# Substitutions in a minibinder against RimM

The target is ribosome maturation factor RimM from Lactiplantibacillus plantarum.

Target sequence: MDYYRVGTLVNTHGIRGEVKVVVVTDFPEERFKVGQQLSLFKTPDETTGGITVKIAKAREQKGLYFLTFEGLDNINDVERYKGWTIKVPAEALHALPAGEYYYHQIVGLQVVTTADEPLGTIKEILSPGANDVWVVKRDHGQSDVLLPKIPQVIKDVDLDAGVVTVELMEGLID

Starting binder sequence: DNEILQEVLKELRKKLKLYKVVQRFMKVPPHVKKNVKRMIRTLEIFKEEVPEGEEIYKQIKELLKELKELLRKIEAQQ

Modelled complex:
Amino acid sequence: MDYYRVGTLVNTHGIRGEVKVVVVTDFPEERFKVGQQLSLFKTPDETTGGITVKIAKAREQKGLYFLTFEGLDNINDVERYKGWTIKVPAEALHALPAGEYYYHQIVGLQVVTTADEPLGTIKEILSPGANDVWVVKRDHGQSDVLLPKIPQVIKDVDLDAGVVTVELMEGLID
Amino acid sequence: DNEILQEVLKELRKKLKLYKVVQRFMKVPPHVKKNVKRMIRTLEIFKEEVPEGEEIYKQIKELLKELKELLRKIEAQQ
């Protein structure tokens, strides 16, 4: 099961089970509502061995979220989760064929420039509430490249060859 | 704890990188501007909690500088 990172549990707050959360999601008001289920993982990359919690109380103060979880109303219940990553399941793409089919088809494709230079492999698609952004993992520890899904950048997608052709515009690579 | 805060900074830098692409190539949604402001508030709090002589303090200051410049660019587009 795939997961999205929505926050980092950075500390406890008080003695009654409240935890302090740094926001990672683009949509914290939707993700951190009373009644929402979250998954807690010890490390950022884990997708197994986590625990499921349900938000009992939520408040935002000065950019941070303060949450309590149902049944975890004492600091002793939550202090071990300090430093843990908060995730939500990436739901099976809502049974929208284009959604799941689109994501699965694009992640893993090779990326080349219009000059036939290899760039890397698509590892992720981000949806910040504007156009999607395709994340390219490059070789040899080079930083990821974030490609906006716009016609000026994504020139061709050849699913049979497994190749995406892109135009690198000024500002796409640091 | 510096290890936890380092992981937080790593995540916020990834978000900053994403929002720079949004600001440069797209129409910036209102929630993105709100999130940039949230990131700034979060980092101002952490800056007050760490000693000024530590490397992580410098990292927070540099990230704050970049976020404030991004916010300025977003506001100039409105």
């Amino acid at each position: 099961m795939d997961y999205y990172r929505v926050g980092t549990l950075v500390n406890t707050h008080g003695i009654r089970g409240e935890v302090k959360v740094v926001v990672v999601t683009d949509f914290p008001e939707e993700r951190f509502k009373v009644g929402q289920q979250l998954s807690l993982f010890k490390t950022p990359d884990e997708t197994t061995g986590g625990i499921t919690v349900k938000i009992a109380k939520a408040r935002e103060q000065k950019g941070l979220y303060f949450l309590t979880f149902e049944g975890l109303d004492n600091i002793n219940d939550v202090e071990r989760y300090k430093g843990w990553t908060i995730k939500v399941p990436a739901e099976a793409l809502h049974a929208l064929p284009a959604g799941e089919y689109y994501y699965h088809q694009i992640v893993g494709l090779q990326v080349v420039t219009t000059a036939d230079e290899p760039l890397g492999t698509i590892k992720e698609i981000l949806s910040p509430g504007a156009n999607d952004v395709w994340v390219v993992k490059r070789d040899h520890g080079q930083s990821d490249v974030l490609l906006p899904k716009i016609p000026q950048v994504i020139k061709d997608v050849d699913l049979d060859a497994g190749v995406v052709t892109v135009e690198l515009m000024e500002g796409l690579i640091d | 704890d510096n290890e936890i805060l380092q992981e937080v900074l790593k995540e916020l830098r990834k978000k900053l990188k994403l929002y720079k692409v949004v600001q440069r190539f797209m129409k910036v949604p209102p929630h993105v501007k709100k999130n940039v402001k949230r990131m700034i508030r979060t980092l101002e709090i952490f800056k007050e909690e760490v000693p000024e002589g530590e490397e992580i303090y410098k990292q927070i200051k540099e990230l704050l500088k970049e976020l404030k410049e991004l916010l300025r660019k977003i506001e100039a587009q409105q």

All structures and binding effects described here are computed predictions rather than measurements.

## 1. What does R38D do in the binder's second helix?

Predicted affinity stays about the same, so the starting design remains the baseline. Binder Arg38 forms salt bridges with target Glu29 and Glu60 and rests against Val23 and Gly63. Aspartate keeps the Gly63 contact but puts a negative charge near Glu60. The contacts do not explain why this reversal is tolerated.

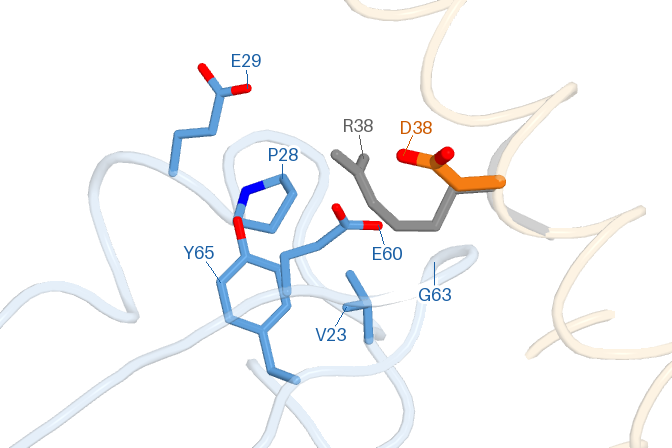
R38D near target Val23, Glu29, Glu60 and Gly63, with the old side chain gray, the new one orange and target residues blue. Only one of the repeated predictions is pictured each time, with dashes for its possible hydrogen bonds; a bond that most other predictions lack is treated as absent in the text.

## 2. How does H31G, early in the second helix, fare?

It is expected to leave affinity essentially unchanged. Binder His31 lies against target Asp26, Phe27 and Gly129 and hydrogen-bonds to the Pro128 backbone. Glycine makes no lasting target contact, which suggests that histidine brings little net benefit here.

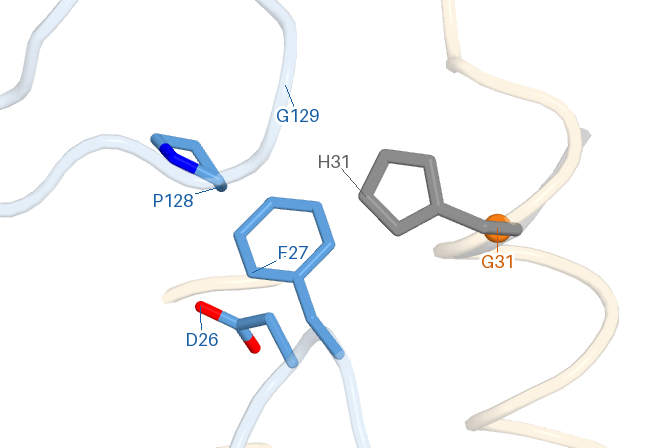
H31G with target Asp26, Phe27, Pro128 and Gly129.

## 3. What follows from E11Q in the first helix?

The mutant roughly matches the baseline in predicted affinity. Glutamine gives up binder Glu11's salt bridge with target Arg5 but still touches Arg5 and Val24. A neutral side chain of similar size seems sufficient.

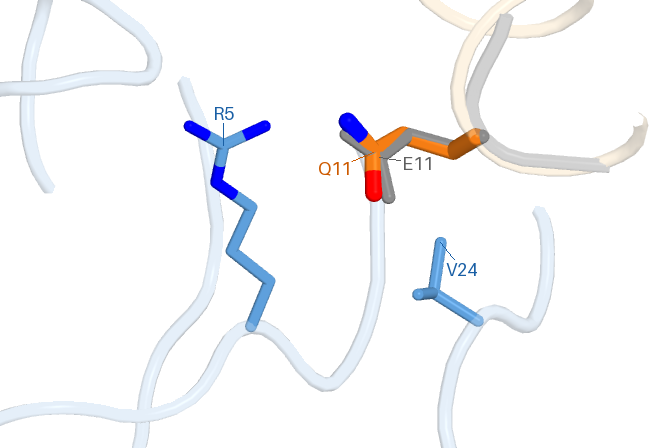
E11Q beside target Arg5 and Val24.

## 4. Does K17M in the first helix alter binding?

No real change in affinity is predicted. Binder Lys17 hydrogen-bonds to the backbone of target Asp144 and leans on Leu146. Methionine cannot donate that bond and only grazes Leu146, so these contacts appear dispensable.

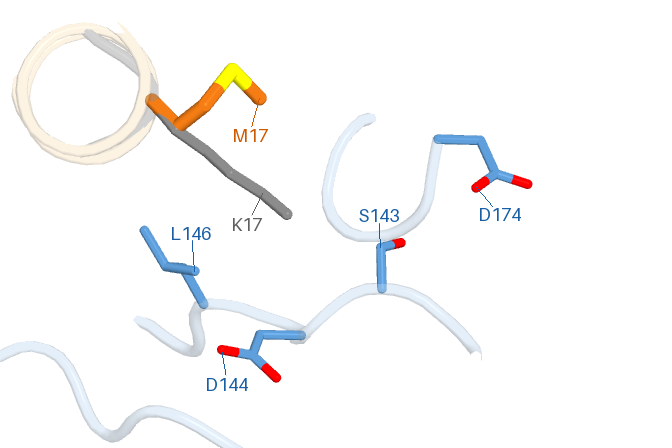
K17M near target Asp144 and Leu146.

## 5. What about R24H, late in the first helix?

Predicted affinity holds about level. Binder Arg24 donates a hydrogen bond to the backbone of target Glu170, a loop residue that the shorter histidine scarcely reaches. That bond probably adds little.

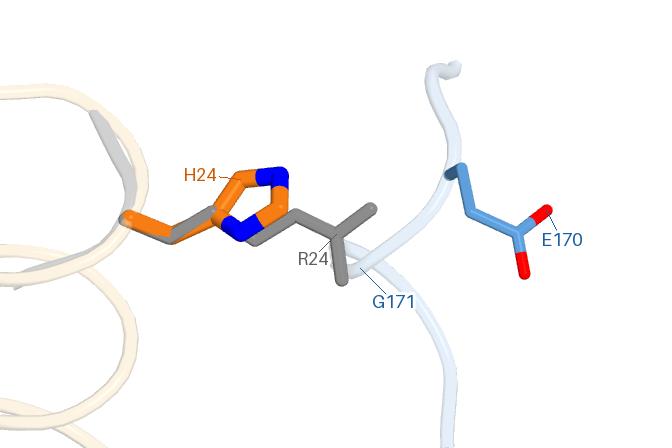
R24H beside target Glu170 and Gly171.

## 6. How does T42L in the second helix compare?

This substitution is expected to reduce affinity. Binder Thr42 sits against target Val22 and Leu64 and hydrogen-bonds to the Gly63 backbone. Leucine keeps the nonpolar contacts but loses the bond, while binder Met26 and Pro29 lose touch with target Ala130. The larger side chain may shift how the binder sits.

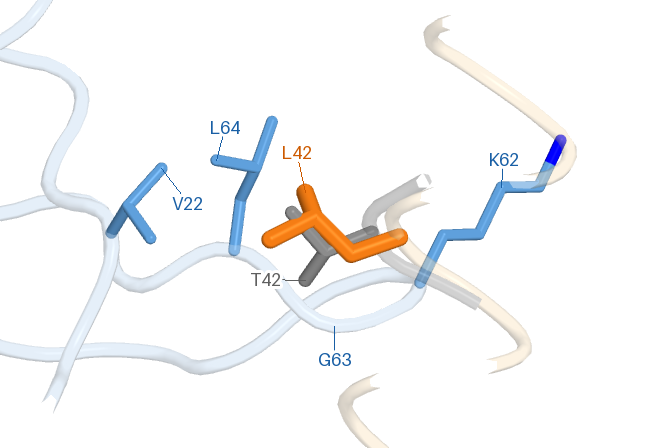
T42L among target Val22, Gly63 and Leu64.

## 7. What does T42Y do at the same site?

Predicted affinity is much lower. Tyrosine retains binder Thr42's partners, including the hydrogen bond to the target Gly63 backbone, and adds a bond to the Val23 backbone. Elsewhere, however, the binder loses contact with target Pro44 and Ala130. Accommodating the ring plausibly disturbs the wider fit.

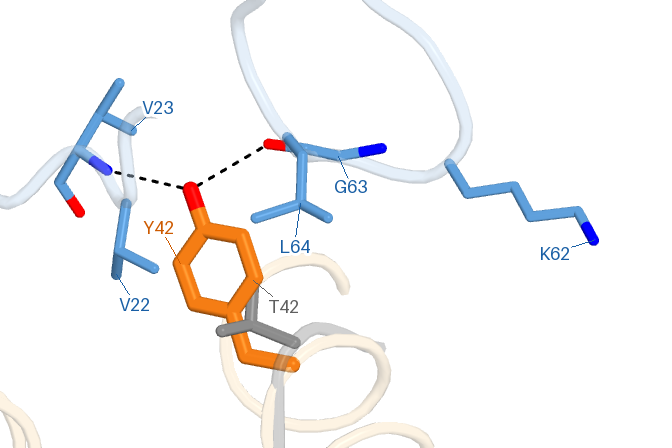
T42Y with target Val22, Val23, Gly63 and Leu64.

## 8. What is the effect of N35H in the second helix?

It is expected to reduce affinity sharply. Binder Asn35 hydrogen-bonds to the backbone of target Asp26. Histidine instead contacts target Val23 and Val24 and bonds to the Val24 backbone, while binder Lys15 loses its own bond there. The ring seems to upset a polar arrangement that suits the smaller amide.

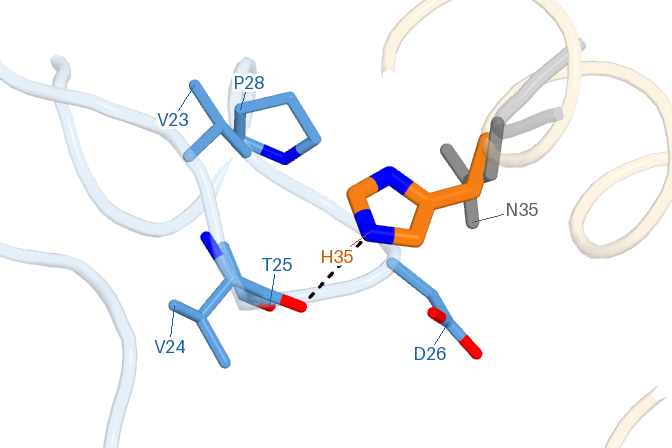
N35H near target Val23, Val24 and Asp26.

## 9. How does V21W in the first helix turn out?

Affinity is predicted to be similar to the baseline's. Tryptophan keeps binder Val21's contacts with target Leu146 and Pro148, reaches Leu172 and hydrogen-bonds to the Leu146 backbone. Binder Lys17 and Leu18 both lose contact with Leu146, so gains and losses may cancel.

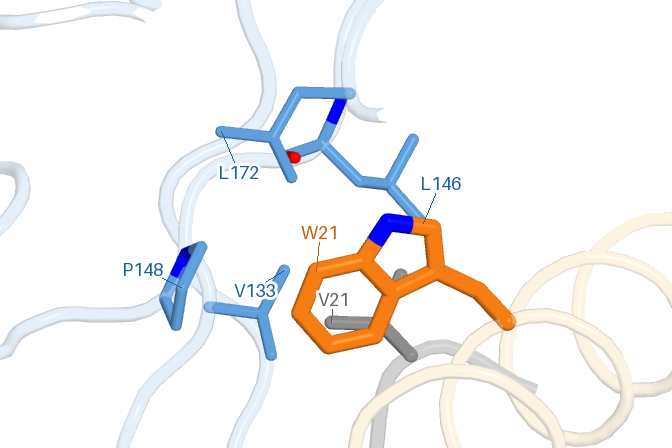
V21W with target Leu146, Pro148 and Leu172.

## 10. What happens with V32Y in the second helix?

The mutant has lower predicted affinity. Binder Val32 only brushes target Pro128, and tyrosine makes just glancing contact with Pro128 and Asp26. Binder His31 and Asn35 gain hydrogen bonds to target Asp26, but binder Tyr19 stops packing there and contact with target Ala130 is lost. The cost may be indirect, with the added bulk displacing neighbors.

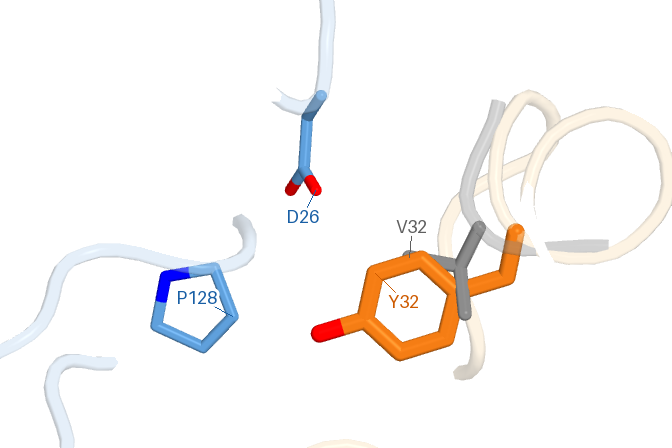
V32Y near target Asp26 and Pro128.

## 11. What does M26N do in the loop between the helices?

It is expected to enhance affinity, and this mutant becomes the baseline. Binder Met26 rests against target Ala130, Asn131 and Pro148. Asparagine gives up Pro148, keeps Ala130 and hydrogen-bonds to both the backbone and side chain of Asn131. An amide, able to donate and accept hydrogen bonds, likely suits this polar target loop better.

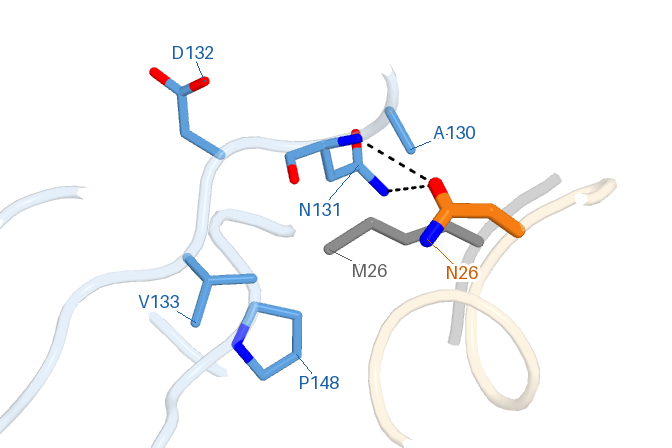
M26N with target Ala130, Asn131 and Pro148.

## 12. Does R41T in the second helix make a difference?

Predicted affinity hardly moves. Binder Arg41 and the threonine replacing it both touch target Lys62, suggesting that neither length nor positive charge is required here.

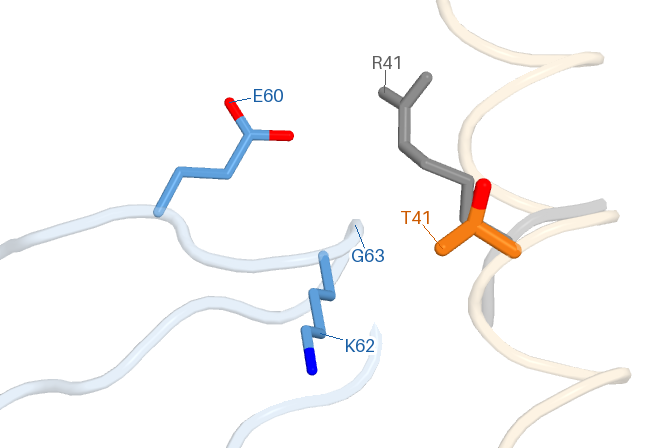
R41T near target Glu60, Lys62 and Gly63.

## 13. How does E11Q fare on the baseline carrying M26N?

It is again expected to have little effect on affinity. Binder Gln11 keeps the contact with target Val24 but loses both the salt bridge and the packing with Arg5. That charge pair appears optional in either background.

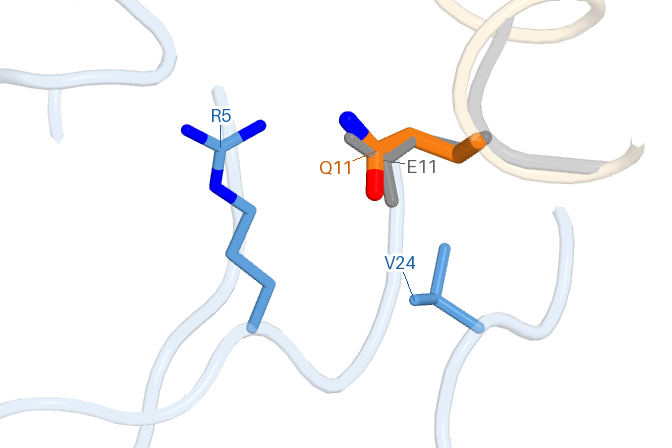
E11Q with target Arg5 and Val24.

## 14. What comes of T42H in the second helix?

Predicted affinity is far lower. Like binder Thr42, histidine contacts target Val22 and Leu64 and hydrogen-bonds to the Gly63 backbone. Elsewhere, binder Lys15 loses its salt bridge with target Asp26, and binder Val21 leaves target Leu146. Leucine, tyrosine and histidine all fare worse whether or not the Gly63 bond survives, so size is the likeliest shared cause.

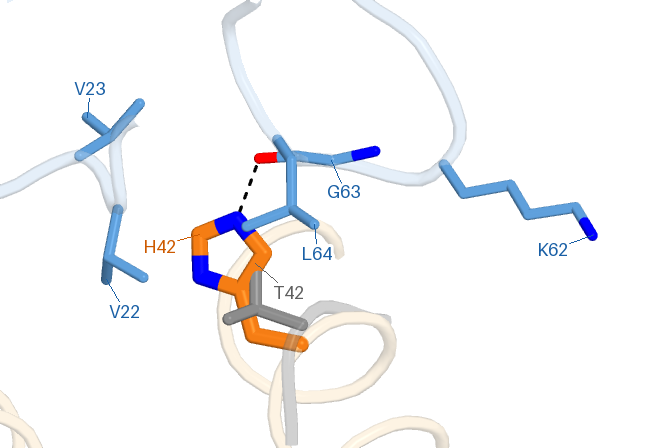
T42H among target Val22, Gly63 and Leu64.

## 15. What does H31R bring to the second helix?

The substitution is expected to reduce affinity. Arginine stays against target Phe27 and gains a salt bridge with Glu29, but abandons Gly129 and the Pro128 backbone. Glycine loses those contacts without penalty, so the long, charged side chain itself may be the problem. Binder Asn26 also loses its bond to the target Asn131 backbone, which could contribute.

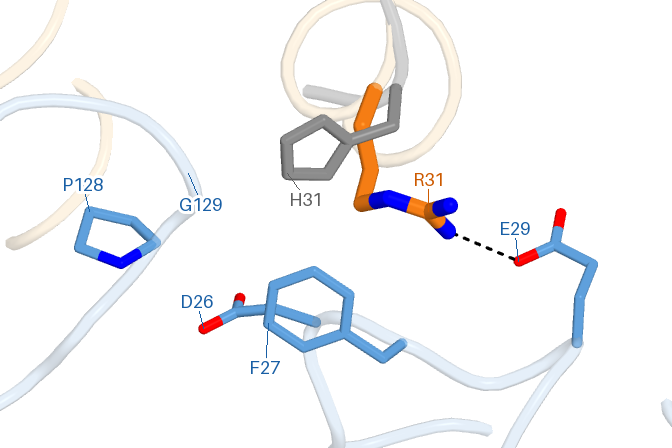
H31R with target Phe27, Glu29, Pro128 and Gly129.

## 16. How does I45T, further along the second helix, compare?

Predicted affinity is slightly higher, and I45T joins M26N in the baseline. Binder Ile45 simply leans on target Lys62, whereas threonine hydrogen-bonds to that residue's backbone. Binder Arg41 also trades its Lys62 contact for a salt bridge with target Glu60. A small hydroxyl-bearing side chain may better match the backbone of this target loop.

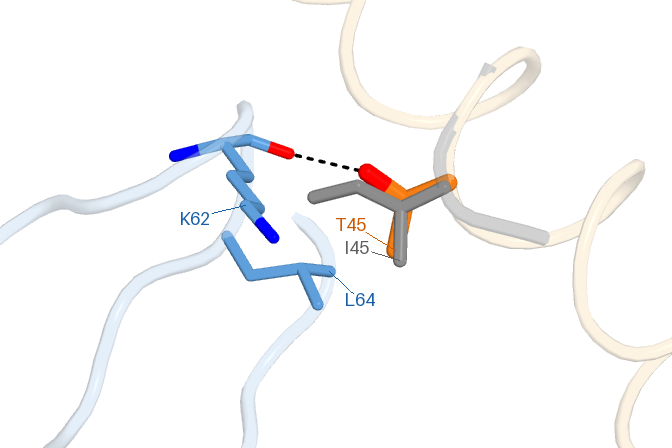
I45T beside target Lys62 and Leu64.

## 17. What does E7Y do early in the first helix?

It leaves predicted affinity about where it is. Binder Glu7 forms a salt bridge with target Arg5 and touches Pro44. Tyrosine hydrogen-bonds to Arg5, keeps Pro44 and adds target Thr8, apparently an even exchange.

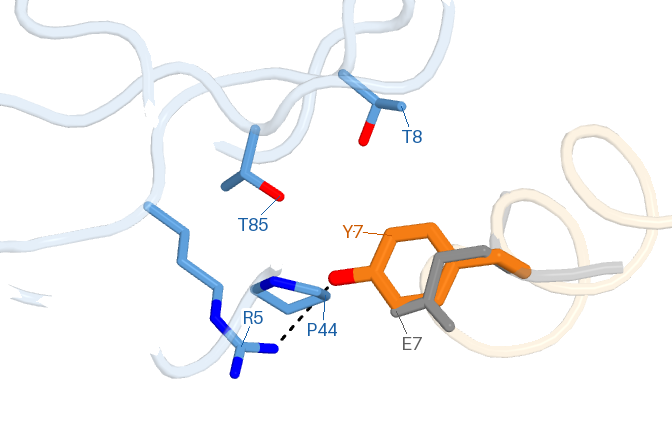
E7Y with target Arg5, Thr8 and Pro44.

## 18. What is the effect of H31N in the second helix?

H31N is expected to enhance affinity and is carried into the baseline. Asparagine preserves binder His31's contact with target Phe27 and its hydrogen bond to the Pro128 backbone, then adds a bond to the Asp26 backbone. Binder Pro29 takes over the contact with target Gly129. The compact amide links two target loops through their backbones, which may explain its advantage over histidine, glycine and arginine.

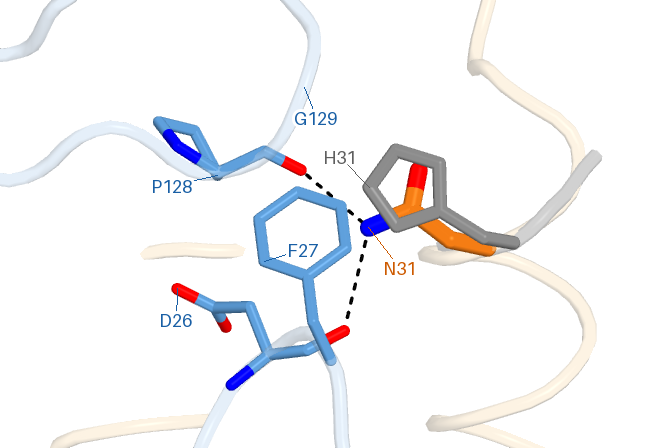
H31N among target Asp26, Phe27, Pro128 and Gly129.

## 19. Does K15R in the first helix alter binding?

Predicted affinity is about the same, so the baseline keeps lysine. Arginine reproduces binder Lys15's hydrogen bond to the target Val24 backbone and its salt bridge with Asp26. Either long, positive side chain seems to serve.

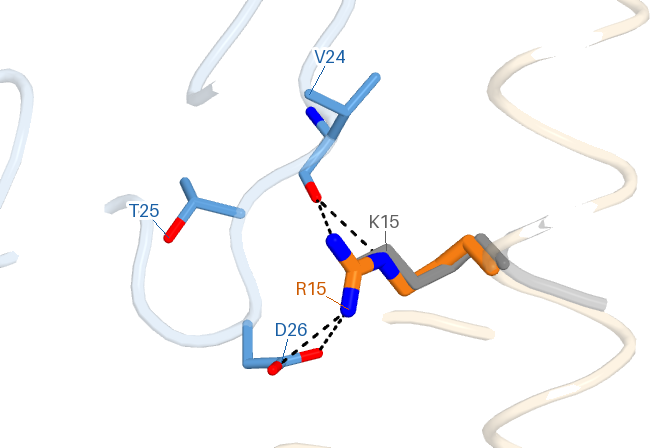
K15R beside target Val24, Thr25 and Asp26.

## What does RimM want from a binder?

The best design carries M26N, H31N and I45T, and its predicted affinity is much higher than the starting design's.

Final binder sequence: DNEILQEVLKELRKKLKLYKVVQRFNKVPPNVKKNVKRMIRTLETFKEEVPEGEEIYKQIKELLKELKELLRKIEAQQ

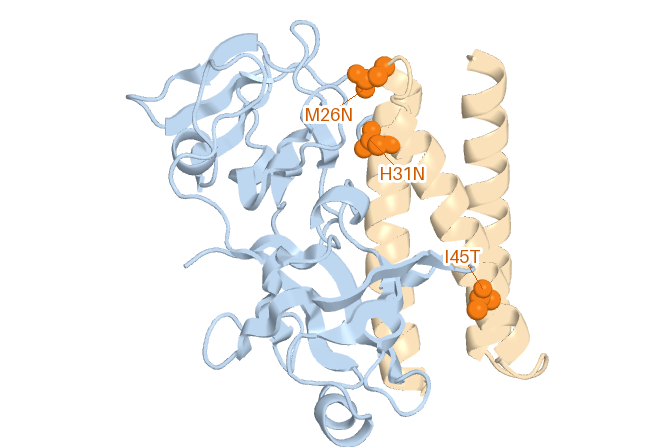
The final complex, with the target pale blue, the binder pale orange and the side chains changed by M26N, H31N and I45T as orange spheres.

The predictions favor compact polar side chains that hydrogen-bond to the backbone of the target's loops. Binder Asn26 pairs with target Asn131, binder Asn31 with target Asp26 and Pro128, and binder Asn35 with target Asp26. Binder Thr42 and, with a slight benefit, Thr45 do the same at target Gly63 and Lys62.

Nonpolar contacts accompany these bonds. Binder Leu18, Val21 and Phe25 cover the patch around target Leu146 and Pro148, while binder Val8 and Phe46 meet target Val22. Of these, only position 21 is varied, and it accepts tryptophan without gain.

Charges at binder positions 7, 11, 17, 24, 38 and 41 can each be replaced with little predicted effect, and position 15 takes lysine or arginine. The predictions disfavor the larger residues tried at binder positions 31, 32, 35 and 42, especially rings at 35 and 42, even when they add local contacts.